# Fitting a minibinder to a type II secretion system protein

How can one small protein satisfy an exposed strand edge, cover greasy helices and complement the charges between them? That is the problem posed by this site on a type II secretion system protein from a Marinimicrobia bacterium.

Target sequence: MKKTLIKYLGKNSGQSLAEFAVITAMMATFIATASAKLSDMMEGSKVRKAEEEMDKILIQAQNFYQETATQEGRGRFPGQDKYNMAVGGYTSELELIDDIQLFETFDSEIGANWCSIFGIDHEKAPMPAGSFFENDTVVAEDVCNACPETRFPGHEDWLYKFGGEAMGSPFQDGHFIYAVIPGSGSGDDAEPPILYIADSENPKFLNKMLQF

Starting 65-residue minibinder: EPPYIVTRQFIERDDEGNILYIVELSDGKYDIVIVDKDGNTLYQLRDFESYEAALEALIELLSAQ

All structures and binding outcomes here are computer predictions, not measurements. Each step makes replacements in the baseline, the best binder so far.

## Step 1: Q9L/L20P

What does Q9L/L20P do to the starting design? Predicted affinity decreases sharply, and no reliable binding mode emerges. Binder Gln9 hydrogen-bonds to target Glu51, which leucine's side chain cannot do, while Leu20 rests against target Phe30. Proline may also distort the second strand, so either replacement could be responsible.

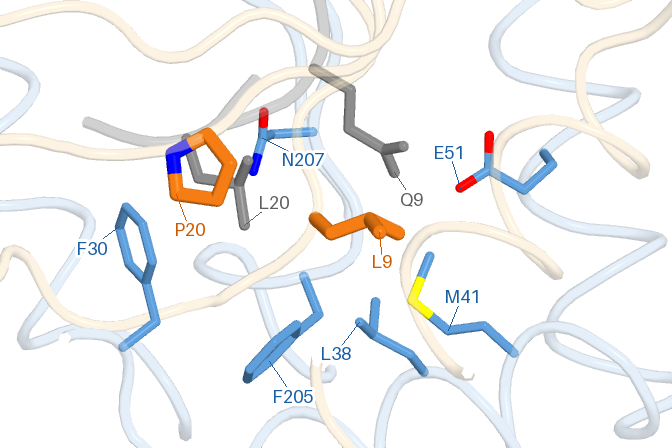
Q9L/L20P overlaid on the earlier pose near target Phe30 and Glu51, with old side chains gray, new ones orange and target residues blue. The close-ups each come from a single predicted structure, whose polar contacts are dashed; the discussion ignores those that don't recur across predictions.

## Step 2: R8V/Y43M/S63Y

How does R8V/Y43M/S63Y fare? It is strongly disfavored by the calculation, which cannot place it confidently. Valine cannot reproduce binder Arg8's salt bridge to target Glu93, a plausible cost. However, the binder also gives up Tyr43, which contacts target Ile23, and gains bulk at position 63.

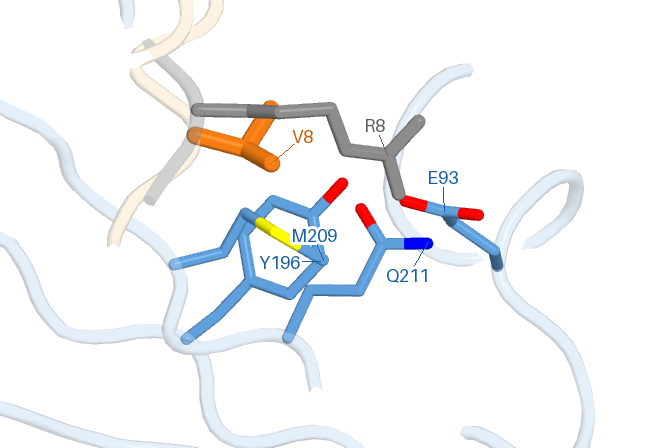
R8V overlaid on the earlier pose, near target Glu93 and Met209.

## Step 3: R8I/R13L/L61I

What follows from R8I/R13L/L61I? The variant is expected to be a far weaker binder, with no dependable pose. Binder Arg8 and Arg13 pair with target Glu93 and Asp98, respectively. Removing both charges probably matters more than reshaping binder Leu61 beside target Met27.

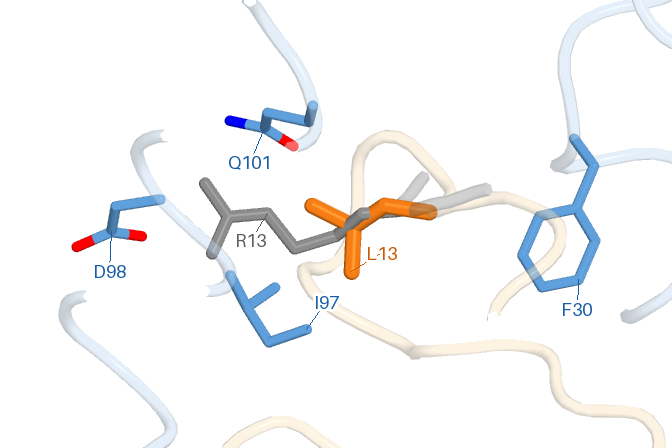
R13L overlaid on the earlier pose, near target Ile97, Asp98 and Gln101.

## Step 4: E12P/L55F/L58Y

Where does E12P/L55F/L58Y take predicted affinity? It decreases steeply, leaving the binder's placement uncertain. Proline removes binder Glu12's salt bridge to target Lys204 and may disrupt the first strand. Binder Leu55 and Leu58 both lie against target Leu38, where aromatic rings might not fit.

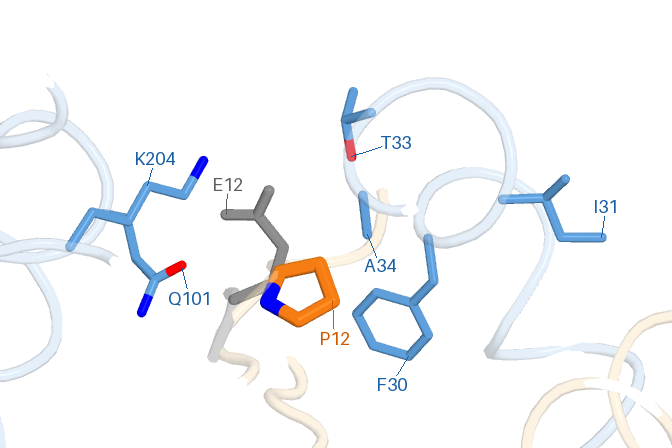
E12P near target Phe30 and Lys204.

## Step 5: T7I/L25K/L45I

What is the effect of T7I/L25K/L45I? Predicted affinity increases, making this the baseline. Binder Ile7 keeps threonine's contact with target Leu58, and Ile45 reaches target Phe20 and Ile23, whereas leucine has no steady partner. Better hydrophobic coverage may explain the gain. Binder position 25 makes no lasting contact either way.

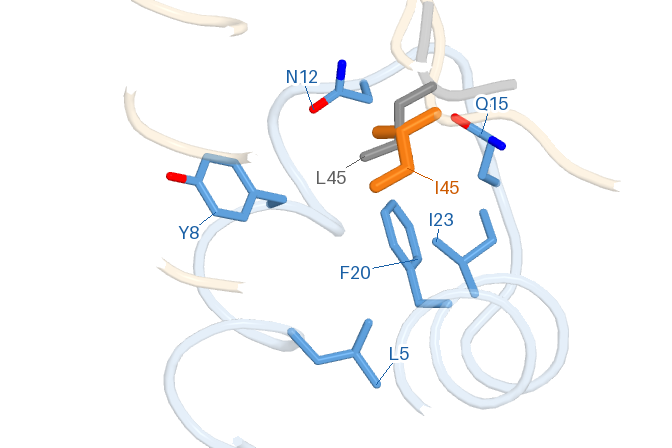
L45I near target Phe20 and Ile23.

## Step 6: I5P/E52D/A57R

How does I5P/E52D/A57R compare? It is predicted to be beneficial and is carried forward. In a binder loop, Pro5 keeps isoleucine's contacts with target Gln62 and Phe212 and adds Leu210. Binder Asp52 retains the salt bridge to target Arg48 and adds Met42, while Arg57 loses alanine's contact with target Tyr8. The new packing may outweigh this and other losses.

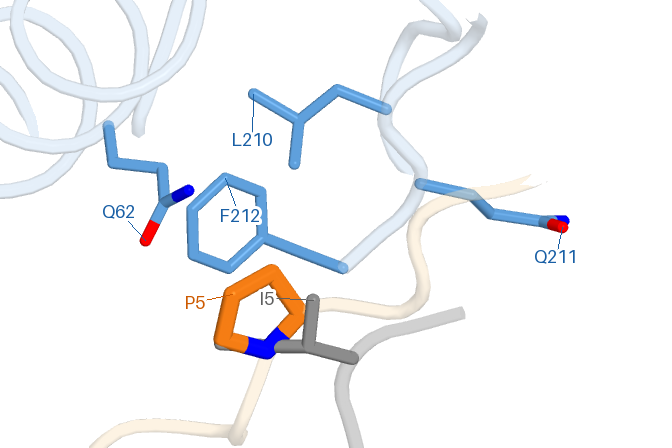
I5P near target Gln62, Leu210 and Phe212.

## Step 7: P5I/V6I/R8L

What happens with P5I/V6I/R8L? It is expected to reduce affinity greatly, and yields no trustworthy complex. Binder Val6 and Arg8 pair through their backbones with target Gln211 and Met209. The new residues could do likewise, so suspicion falls on side chains, particularly the missing charge opposite target Glu93.

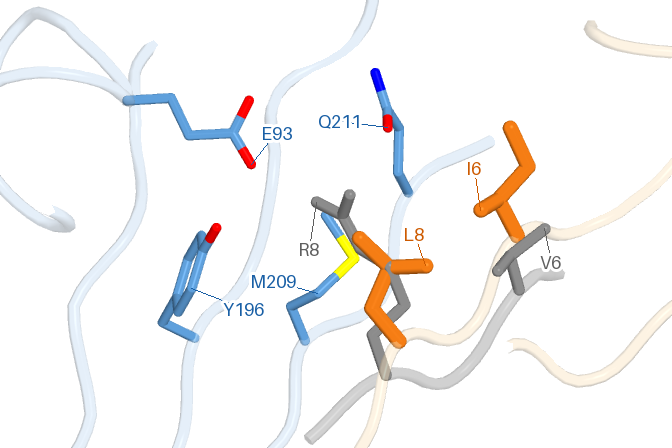
V6I/R8L near target Glu93, Met209 and Gln211.

## Step 8: T41V/Y51H

What does the calculation make of T41V/Y51H? The pair is favored and joins the baseline. Exchanging threonine's hydroxyl for a methyl gives binder Val41 new contacts with target Ile6 and Leu9, a likely hydrophobic benefit. Binder His51, like tyrosine, only grazes target Glu51. The pose also shifts, further blurring the credit.

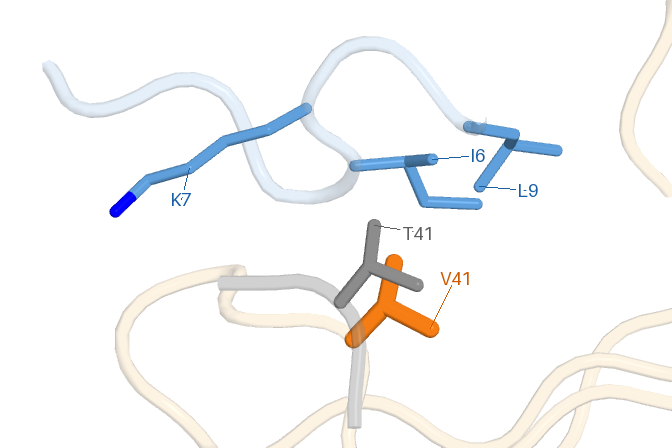
T41V near target Ile6 and Leu9.

## Step 9: D31F/L61I

Does D31F/L61I alter predicted affinity? Yes, it decreases. Binder Phe31 reaches target Leu9, unlike aspartate, and Ile61 adds target Ile31 while keeping Met27. Elsewhere, binder Tyr4 leaves target Gln211 and Phe212. These mixed changes do not clearly explain the result.

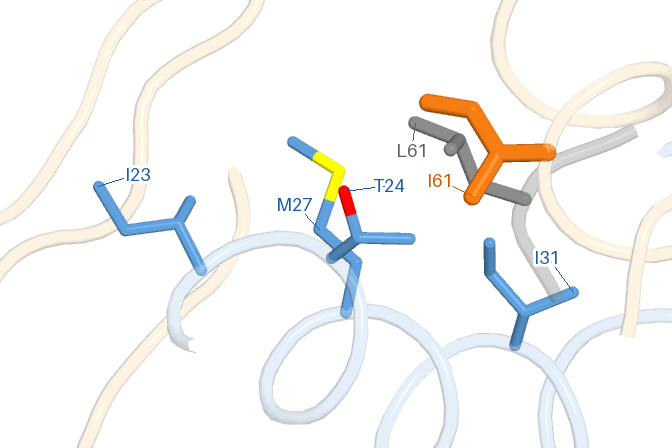
L61I near target Met27 and Ile31.

## Step 10: R8Q/F10Y/Y43I

What comes of R8Q/F10Y/Y43I? It is predicted to be highly deleterious. Binder Gln8 preserves backbone pairing but loses arginine's links to target Glu93, Gln211 and Ile6. Binder Tyr10 keeps target Ile97 and Ile100 but loses Gln101 and Lys204, perhaps to accommodate its hydroxyl. Binder Ile43 adds target Val22 and Met26, apparently too little compensation.

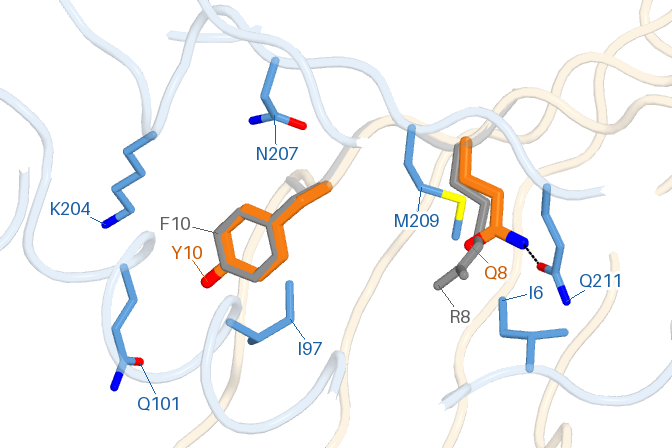
R8Q/F10Y near target Ile97, Gln101, Lys204 and Met209.

## Step 11: R8E/R46A

How does the binder respond to R8E/R46A? It is expected to be a weaker binder. Its Glu8 faces target Glu93 with like charge, and Ala46 loses arginine's hydrogen bond to the backbone of target Gly10. Repulsion plausibly contributes, yet the drop is smaller than with uncharged residues at position 8, suggesting that their accompanying replacements also matter.

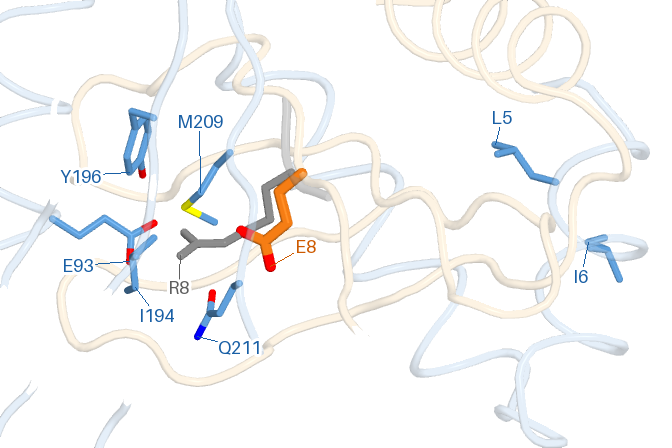
R8E near target Glu93 and Met209.

## Step 12: V6S/L20Q/D52E

Where does V6S/L20Q/D52E stand? It is disfavored by the calculation. The three binder positions keep their respective target partners, Gln211, Phe30 and Arg48, and Glu52 adds target Met42. The pose shifts, however, separating binder Tyr4 and Ile7 from the target's last strand region. The cause is unclear, though polar side chains may support the binder's sheet less well.

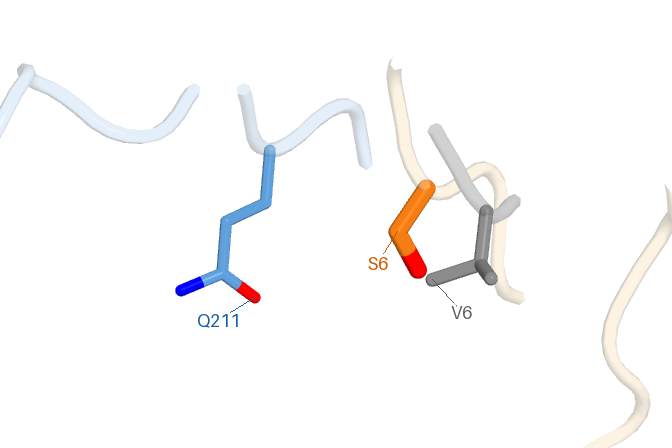
V6S beside target Gln211.

## Step 13: I7M/Q9E/I32Q

What does I7M/Q9E/I32Q bring? Predicted affinity decreases greatly, with no convincing arrangement of the pair. Binder Gln9 hydrogen-bonds to target Glu51, so glutamate probably introduces repulsion. Replacing binder Ile7, against target Leu58 and Lys208, or Ile32, at the interface's fringe, could also contribute.

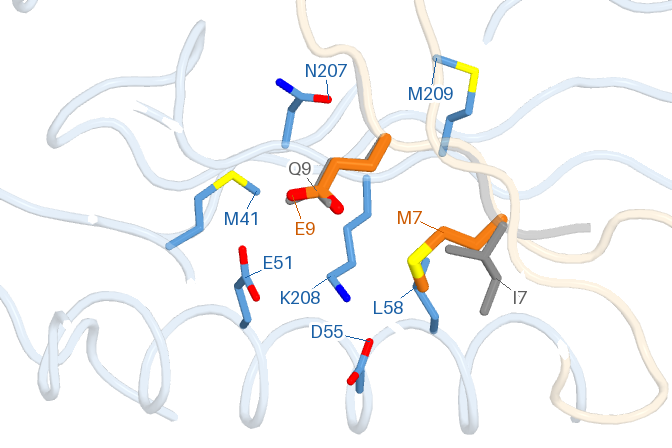
I7M/Q9E overlaid on the earlier pose, near target Glu51, Leu58 and Lys208.

## Step 14: E1G/Y4S

How does E1G/Y4S turn out? It is predicted to be roughly neutral, and the baseline stays. Binder Glu1 has little contact to lose, while Ser4 gives up tyrosine's packing against target Gln211 and Phe212. That packing appears dispensable, so its loss probably does not explain earlier declines.

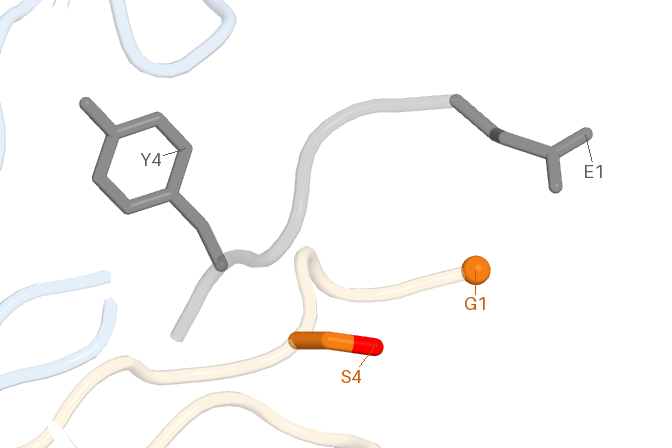
E1G/Y4S with the old binder overlaid on the new pose and no target residue close enough to draw.

## Step 15: I19W/G39Q

What results from I19W/G39Q? The pair is expected to reduce affinity. Binder Trp19 covers target Glu93, Leu94 and Ile97, where isoleucine makes only glancing contact, but Ile7 loses target Lys208. Binder Gln39 has no steady partner and may suit its loop less well than flexible glycine. The contacts alone do not settle the cause.

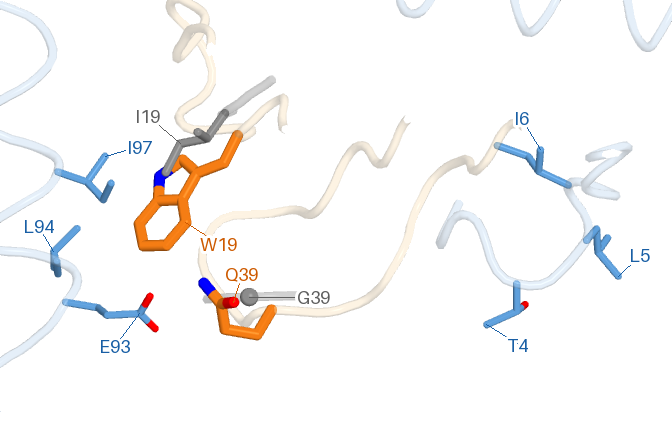
I19W/G39Q near target Leu5, Ile6, Glu93, Leu94 and Ile97.

## What this target wants

The best design comes from step 8 and combines I5P/T7I/L25K/T41V/L45I/Y51H/E52D/A57R. Its interface is confidently modelled, and its predicted affinity is far above the starting design's.

Final sequence: EPPYPVIRQFIERDDEGNILYIVEKSDGKYDIVIVDKDGNVLYQIRDFESHDAALERLIELLSAQ

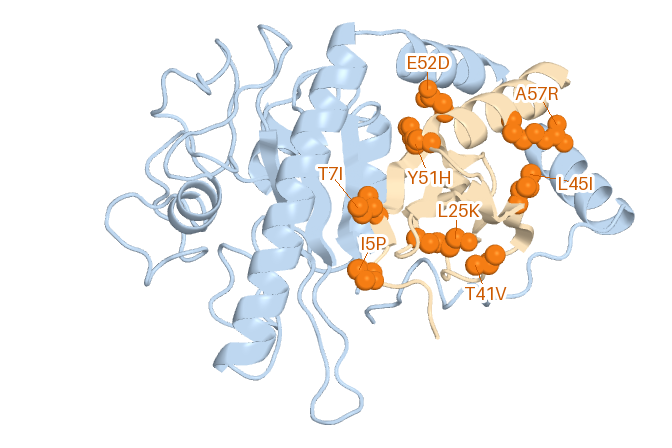
The final complex, with target pale blue, binder pale orange and side chains that differ from the start as orange spheres.

The predictions favor a first strand whose backbone pairs with target Gln211 and Met209 through binder positions 6 and 8. Along it, binder Arg8, Glu12 and Arg13 complement target Glu93, Lys204 and Asp98. Binder Gln9 offers a neutral amide to target Glu51, and Phe10 lays a nonpolar ring against target Ile97 and Ile100.

Around that strand, they favor moderately sized hydrophobic residues: binder Leu55, Leu58, Ile59, Leu61 and Leu62 over the target surface around Met27, Leu38 and Met42, with acidic binder Asp52 beside target Arg48. Binder Pro5, Ile7, Val41 and Ile45 belong to favored combinations, though none is tested alone.

The calculations disfavor combinations that strip the first strand's charge pairs or its Gln9 amide, put proline inside strands, or introduce bulky aromatics, even where those add contacts.